Designing a minibinder against a bacterial GON domain-containing protein

The target is a GON domain-containing protein from Bacteria.

Target sequence: MNYELEKKYHISYCGSYCHICDWHTGKIRKTFQLASDMIDNLALKKQIGNKLDIERFKEGLRNLANSSICPGCKAEAGVRKPDEDRCRIRQCCYNKNFDLCNECSDFPCETLKSNPGVIKFRCIENLQEIKQKGLREWIDRQWKNYVTEPIEQ

Starting binder: GVKEKLREVAAEILADEELKKKIAEEEEKFEEFIENENVKVAFRSFVKGLKEGDPELAKVTIDWAERNLTKDELEKFLEVLKEAVKALGN

A model of the two together, with the target as the first chain:
């Protein structure tokens, strides 16, 4: 594995690993496509009766199966006009030519600390662990404990 | 299949410095005719690799697209790249 390329393309600026992100790996869309394909109105009605509106549920599965997916922050950085880019963290790092926010002397800044996604996905902790334990150790642990292969159908 | 053809077209573009430059300059023209948002994202990310002289980003984008786009989306992405080569290639 080329660890510096993994950092450059597959670790988000804020500290999430793209290979474990269900929106990046296609797991969301593939999972709900599989669920949508498995729905058989006859078989499902037999198993759960009328407690579920099958047509509405199937519509929701189709919406998730056709949802937007993320190519990674490094692929999207600098692609859109500043007022069209949803992620201020990405814009900041791109303009400063950082690969990760932990390269900034202000890390962890208020923009990171206040971002709900950064908090939810423990991104600051990830970036701290990368600095403390090293890039290779952190990536290897992600692959050992969290990275899963997409299901092919 | 579509994945193999996509790799071939991408490799053709990446091997041709003049074609890369022309596609990068005309990006918005081709993007404007892409209706699928995931195909737009794939195209934009691929062209970013061309614009920044980053062939690894372009290759990473193709790999990502092959794993994450549906067959219909991949066919549209391939179609856009083929149209770019046809319109701007010599």
């Amino acid at each position: 594995m080329n660890y510096e390329l993994e950092k450059k393309y597959h670790i988000s600026y804020c500290g999430s690993y793209c290979h474990i992100c269900d929106w990046h790996t296609g797991k969301i869309r593939k999972t709900f496509q599989l669920a949508s394909d498995m729905i058989d109105n006859l078989a499902l009605k037999k198993q759960i009766g009328n407690k579920l509106d099958i047509e509405r549920f199937k519509e929701g599965l189709r919406n998730l199966a056709n949802s937007s997916i993320c190519p990674g922050c490094k692929a999207e950085a600098g692609v859109r006009k500043p007022d069209e880019d949803r992620c201020r963290i990405r814009q900041c790092c791109y303009n400063k030519n950082f690969d990760l926010c932990n390269e900034c002397s202000d890390f962890p800044c208020e923009t990171l600390k206040s971002n709900p996604g950064v908090i939810k996905f423990r991104c600051i902790e990830n970036l701290q662990e990368i600095k403390q334990k090293g890039l290779r150790e952190w990536i290897d642990r992600q692959w050992k404990n969290y990275v899963t292969e997409p299901i092919e159908q | 299949g579509v994945k193999e053809k996509l790799r071939e077209v991408a490799a053709e573009i990446l091997a041709d410095e003049e074609l890369k430059k022309k596609i990068a300059e005309e990006e918005e023209k081709f993007e404007e005719f892409i209706e699928n948002e995931n195909v737009k994202v794939a195209f934009r990310s691929f062209v970013k690799g061309l614009k920044e002289g980053d062939p690894e980003l372009a290759k990473v984008t193709i790999d990502w697209a092959e794993r994450n786009l549906t067959k219909d989306e991949l066919e549209k992405f391939l179609e856009v790249l083929k149209e770019a080569v046809k319109a701007l290639g010599n």

All structures and binding outcomes here are computed predictions, and none comes from an assay.

What does p.Asn38Asp + p.Glu56Met + p.Leu69Ala + p.Glu73Gln do to the starting binder? Its Asn38 hydrogen-bonds to the backbone of target Ser67 and Ile69, and Glu56 rests on target Tyr9. Binder Leu69 grazes target Arg29 and Ile69, while Glu73 forms a salt bridge with that arginine. The variant scores far below the start. It cannot be placed reliably on the target, so no single mutation can be blamed.

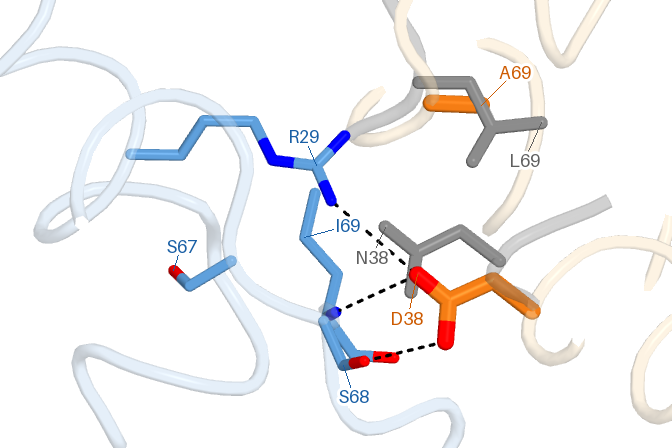
Mutations p.Asn38Asp and p.Leu69Ala near target Arg29, Ser67, Ser68 and Ile69, with old side chains gray, new ones orange and target residues blue. Throughout, dashed lines are the polar contacts of just the one model drawn; the discussion ignores those that don't recur across predictions.

How does p.Lys48Ser fare? Lys48, in the binder's third helix, hydrogen-bonds to the backbone of target Lys74 and Ala77 and lies against Val79. Predicted affinity is lower. Serine still touches Val79 but loses the hydrogen bonds, probably because it is too short to reach those backbone groups.

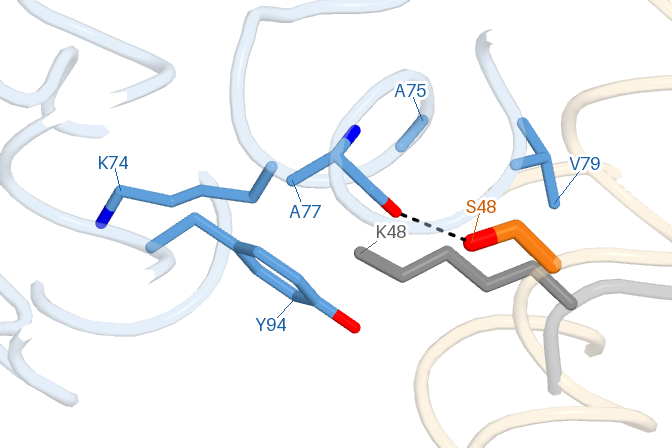
Mutation p.Lys48Ser with target Lys74, Ala77 and Val79.

What follows from p.Thr61Ile, at a position in the binder's fourth helix that has no steady contact with the target? The mutation is computed to be favorable, and this variant becomes the parent sequence, the base for further mutations. Isoleucine reaches target Ala75, and a larger, nonpolar side chain plausibly suits that alanine's methyl group better than threonine does.

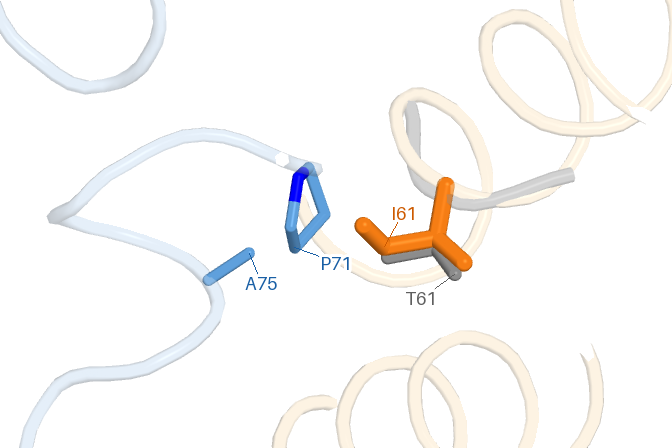
Mutation p.Thr61Ile with target Pro71 and Ala75.

What about p.Val41Thr + p.Asp63Glu + p.Trp64His + p.Thr70Tyr? Binder Val41 touches target Pro71, and Asp63 has no steady partner. Trp64 hydrogen-bonds to the backbone of target His24 and Cys70 and lies against both, as well as Ile69 and Pro71. Thr70, in a binder loop, only brushes target Arg29. The variant scores above the parent sequence, and all four mutations are carried forward.

Binder Thr41 adds contact with target Ile69, His64 keeps tryptophan's hydrogen bonds, and Glu63 stays unengaged. Tyr70 spreads over target Arg29, Gln33 and Ala65 and hydrogen-bonds to the backbone of Arg29 and Ala65. Elsewhere, binder Leu69 settles against target Ile69, while Ile61 loses Ala75. The tyrosine is a tempting explanation, but no variant isolates it.

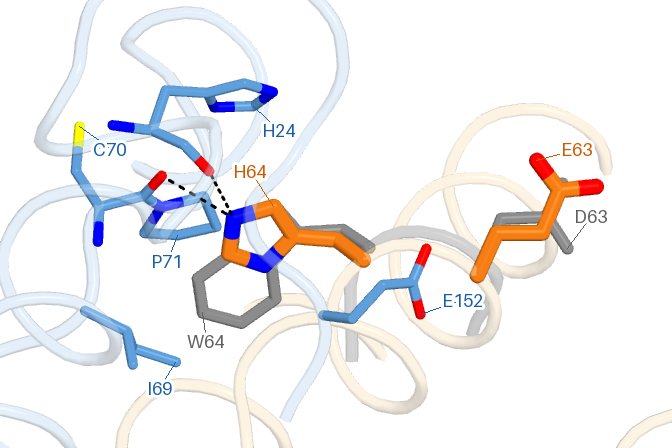
Mutations p.Trp64His and p.Asp63Glu with target His24, Ile69, Cys70 and Pro71.

What is the effect of p.Glu52Tyr, where the binder's third-helix glutamate hydrogen-bonds to target Tyr94? It is computed to be unfavorable. The new ring hardly meets Tyr94, and binder Ser45 loses its hydrogen bond and contact with target Ala75. A carboxylate is a good acceptor for a tyrosine hydroxyl, and the bulky ring apparently cannot stand in for it.

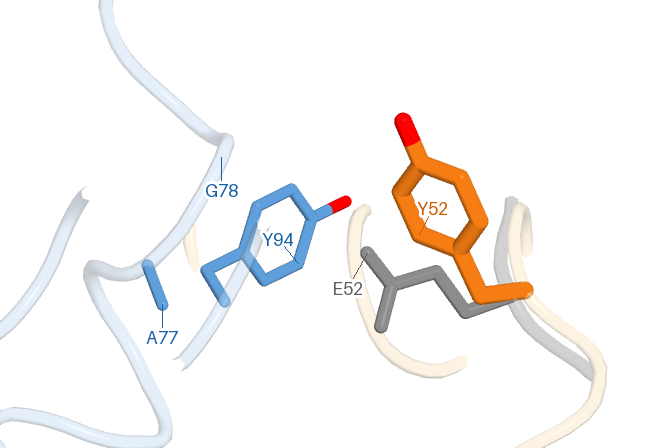
Mutation p.Glu52Tyr with target Ala77, Gly78 and Tyr94.

How does p.His64Val compare? The binder's histidine hydrogen-bonds to the backbone of target His24 and Cys70 and touches His24, Ile69 and Pro71. This variant scores below the parent sequence. Valine keeps only the Pro71 contact. Histidine and tryptophan both have a ring nitrogen available for hydrogen bonding, which this site seems to reward and valine lacks.

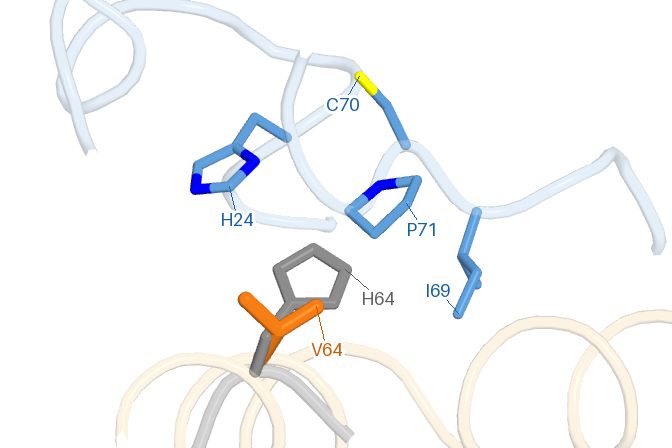
Mutation p.His64Val with target His24, Ile69, Cys70 and Pro71.

What happens with p.Arg44Gln + p.Lys48Asp + p.Leu57Met + p.Glu73Arg? Binder Arg44 and Lys48 both touch target Val79, and Lys48 also bonds to the backbone of target Lys74 and Ala77. Binder Leu57 sits against target Tyr9 and Ala75, and Glu73 pairs with target Arg29. Predicted affinity is much lower, and no dependable binding arrangement emerges. Aspartate cannot donate lysine's hydrogen bonds, and the new arginine might repel target Arg29, but the mutations' effects cannot be separated.

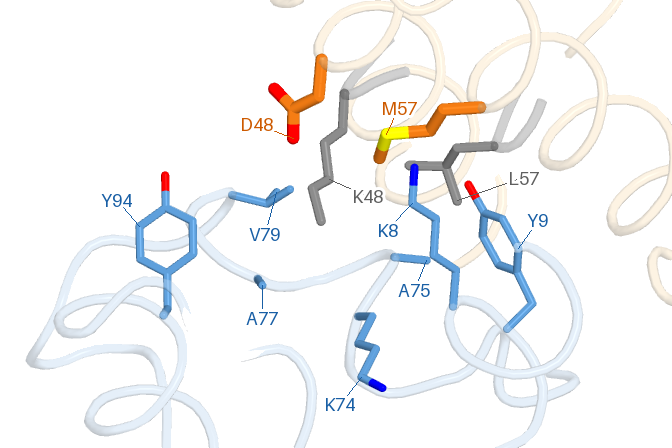
Mutations p.Lys48Asp and p.Leu57Met with target Tyr9, Lys74, Ala75, Ala77 and Val79.

Where does p.Leu69Asn lead, given that this binder loop leucine rests on target Ile69? The variant scores far below the parent sequence. Asparagine makes no steady contact, and binder Thr41 also loses target Ile69. The backbones of binder Arg67 and Asn68 give up their hydrogen bonds to target Lys30 and Arg29, respectively. Leucine's nonpolar contact probably helps hold this whole stretch in place.

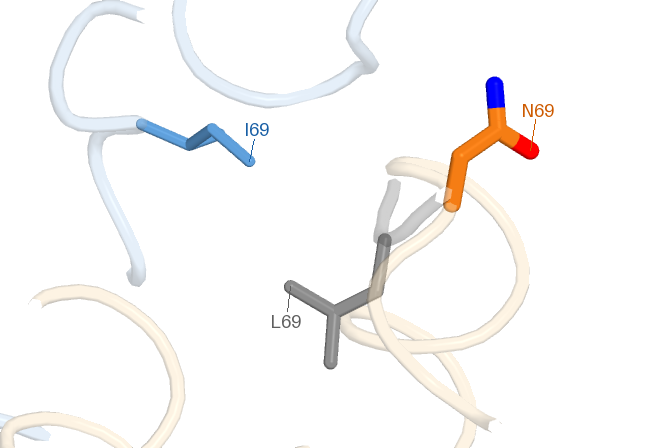
Mutation p.Leu69Asn with target Ile69.

What does p.Lys48Arg do where the binder's lysine bonds to the backbone of target Lys74 and Ala77? The exchange is computed to be unfavorable. Arginine keeps those bonds and the Val79 contact and also lies against Ala77, but binder Ser45 loses its hydrogen bond to the backbone of target Ala75. The broader guanidinium group may disturb the local fit, so positive charge alone seems insufficient.

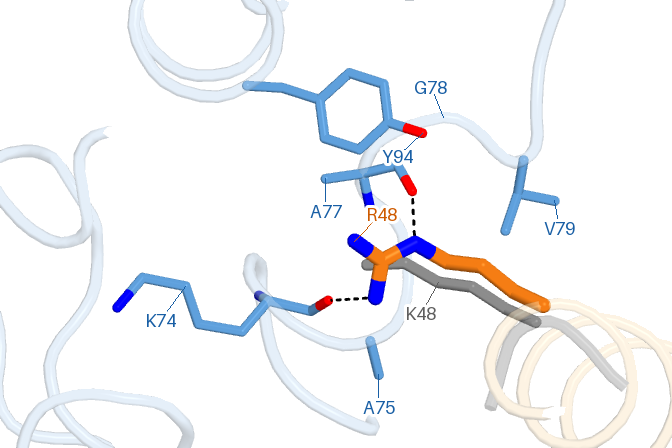
Mutation p.Lys48Arg with target Lys74, Ala75, Ala77 and Val79.

How does p.Asn38Glu + p.Val60Ala + p.Asn68Gln + p.Leu69Ile perform? Binder Asn38 bonds to the backbone of target Ser67 and Ile69, and Asn68 to that of target His24 and Gly26. Binder Val60 touches target Tyr9, and Leu69 touches target Ile69. Predicted affinity falls far below that of the parent sequence, and the modelled placement is too uncertain to read contacts from. Lengthening both asparagines could spoil their backbone bonds, though the other mutations may also contribute.

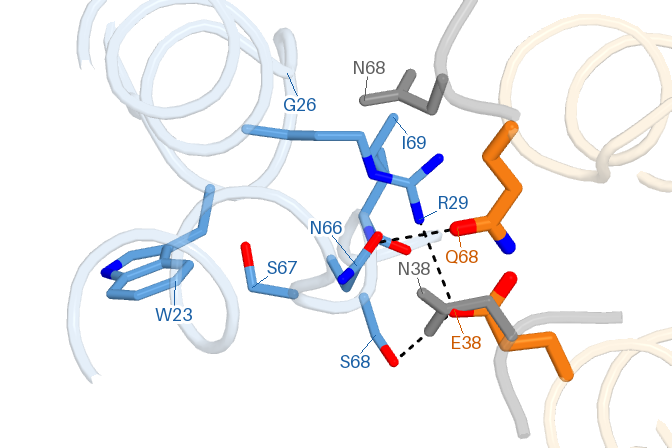
Mutations p.Asn68Gln and p.Asn38Glu with target Gly26, Arg29, Ser67, Ser68 and Ile69.

What comes of p.Glu52Gln, which keeps the shape of the binder's partner for target Tyr94 but removes its charge? It scores below the parent sequence. Glutamine finds no steady partner. Binder Arg44 loses target Val79, and Lys48 trades its backbone partner Ala77 for target Glu76. Together with the tyrosine variant, this suggests that the charged carboxylate matters, as it is a stronger acceptor than an amide.

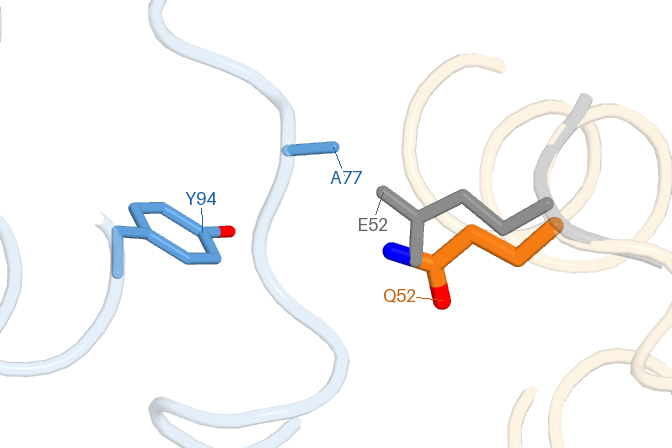
Mutation p.Glu52Gln with target Ala77 and Tyr94.

What is the result of p.Thr41Ile, where the binder's third-helix threonine lies against target Ile69 and Pro71? Predicted affinity is about the same, and the parent sequence keeps threonine. Isoleucine touches the same residues. A branched side chain covering this nonpolar patch appears to be enough, with or without a hydroxyl.

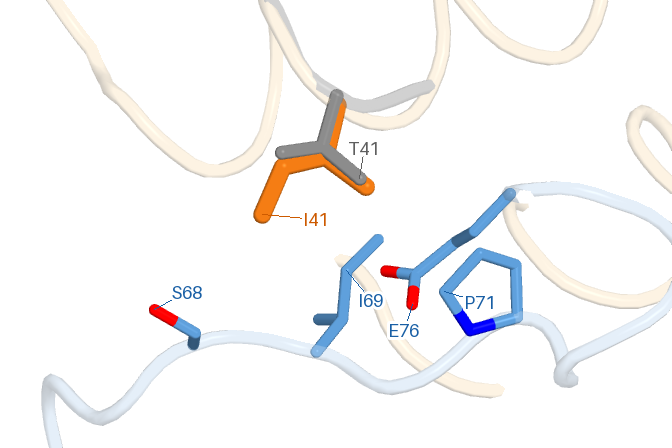
Mutation p.Thr41Ile with target Ile69 and Pro71.

How does p.Glu73Gln fare alone, altering the fifth-helix binder residue that forms a salt bridge with target Arg29? It scores about level with the parent sequence and is not kept. Glutamine has no steady target contact, while binder Ile61 regains target Ala75. The salt bridge seems to add little, perhaps because water competes well for such charged groups.

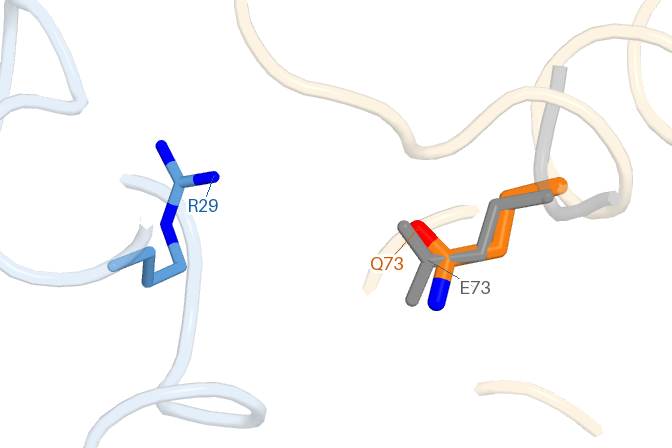
Mutation p.Glu73Gln with target Arg29.

And p.Asn38Asp alone? This third-helix binder asparagine bonds to the backbone of target Ser67 and Ile69 and touches Ser68 and Ile69. The mutation is computed to be strongly unfavorable. Aspartate gains a salt bridge with target Arg29 and retains a bond to Ile69, but loses the one to Ser67. Binder Thr41, His64 and Asn68 also shed contacts. Unlike asparagine, aspartate cannot donate a hydrogen bond to a backbone carbonyl, and the new charge pair apparently does not compensate. This mutation may also have hurt the first variant.

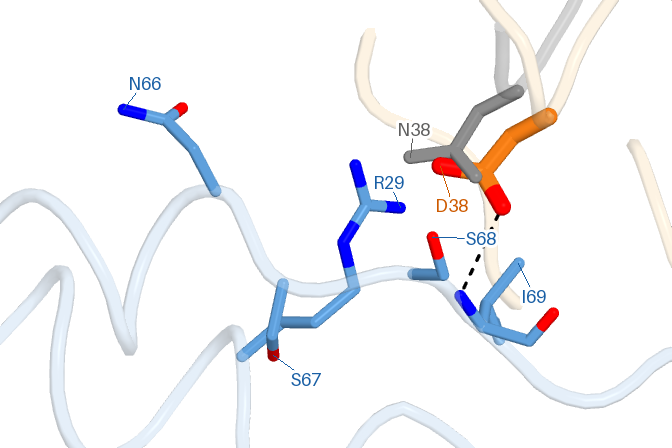
Mutation p.Asn38Asp with target Arg29, Ser67, Ser68 and Ile69.

What does p.Asp54Phe bring? This binder loop aspartate forms a salt bridge with target Lys8, and both hydrogen-bonds to and touches target Tyr9. Predicted affinity is far lower. Phenylalanine lies against target Leu5 and Lys8 but makes neither polar bond. Farther away, binder Thr41 loses target Ile69 and Tyr70 loses target Ala65. The added nonpolar contact seems a poor substitute for a polar anchor.

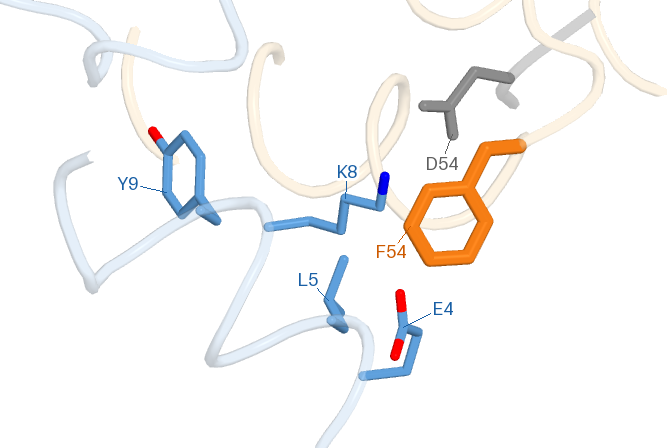
Mutation p.Asp54Phe with target Leu5, Lys8 and Tyr9.

What happens with p.Asn38Ile + p.Lys48Pro + p.Glu56Leu + p.Arg67Asn? Binder Asn38 bonds to the target backbone at Ser67 and Ile69, and Lys48 at Lys74 and Ala77. Binder Glu56 touches target Tyr9, and the backbone of Arg67 bonds to target Lys30. The variant scores far below the parent sequence. Binder Ile38 touches target Arg29 and Ser68, and Pro48 touches Val79, but neither keeps the hydrogen bonds. Leu56 still meets target Tyr9, whereas Asn67 only skims Lys30. The lost bonds are a likely cause, and proline may also distort the third helix, but the blame cannot be apportioned.

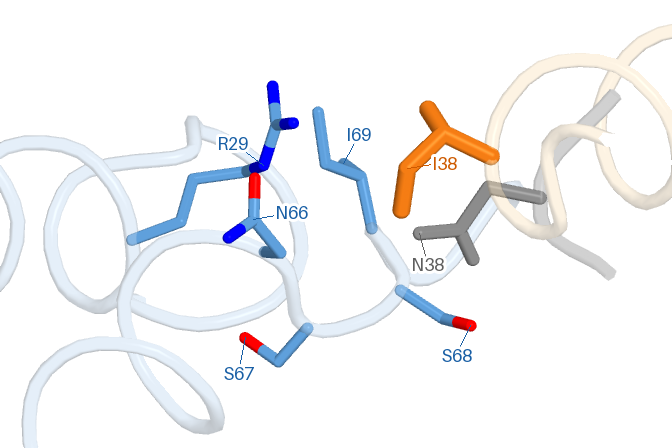
Mutation p.Asn38Ile with target Arg29, Ser67, Ser68 and Ile69.

The best design overall carries p.Val41Thr + p.Thr61Ile + p.Asp63Glu + p.Trp64His + p.Thr70Tyr. It scores far above the starting binder, and its interface is predicted with confidence.

Final binder: GVKEKLREVAAEILADEELKKKIAEEEEKFEEFIENENVKTAFRSFVKGLKEGDPELAKVIIEHAERNLYKDELEKFLEVLKEAVKALGN

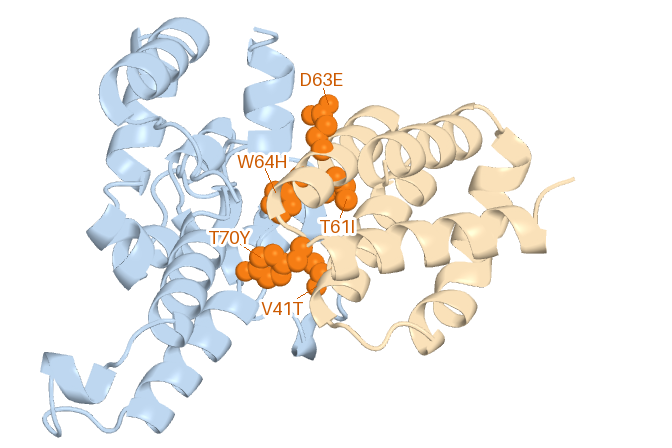
The whole final complex, with the target pale blue, the binder pale orange and side chains that differ from the start as orange spheres.

For this target, the predictions favor side chains that hydrogen-bond to its backbone. On the binder, that means asparagine at 38 for target Ser67 and Ile69, lysine at 48 for target Lys74 and Ala77, and a hydrogen-bonding ring such as histidine at 64 for target His24 and Cys70. Binder Asn68 and Tyr70 make similar bonds, though neither is tested alone. The predictions also favor carboxylates at binder positions 52 and 54, facing target Tyr94 and the Lys8 and Tyr9 pair, respectively.

Nonpolar contact is favored at binder position 69, where leucine covers target Ile69. Isoleucine is preferred to threonine at 61, although its contact with target Ala75 comes and goes. Binder position 41 accepts threonine or isoleucine, and 73 accepts glutamate or glutamine. The predictions argue against aspartate at 38, serine or arginine at 48, glutamine or tyrosine at 52, phenylalanine at 54, valine at 64 and asparagine at 69, and more broadly against giving up a well-placed hydrogen bond for extra bulk or a new salt bridge.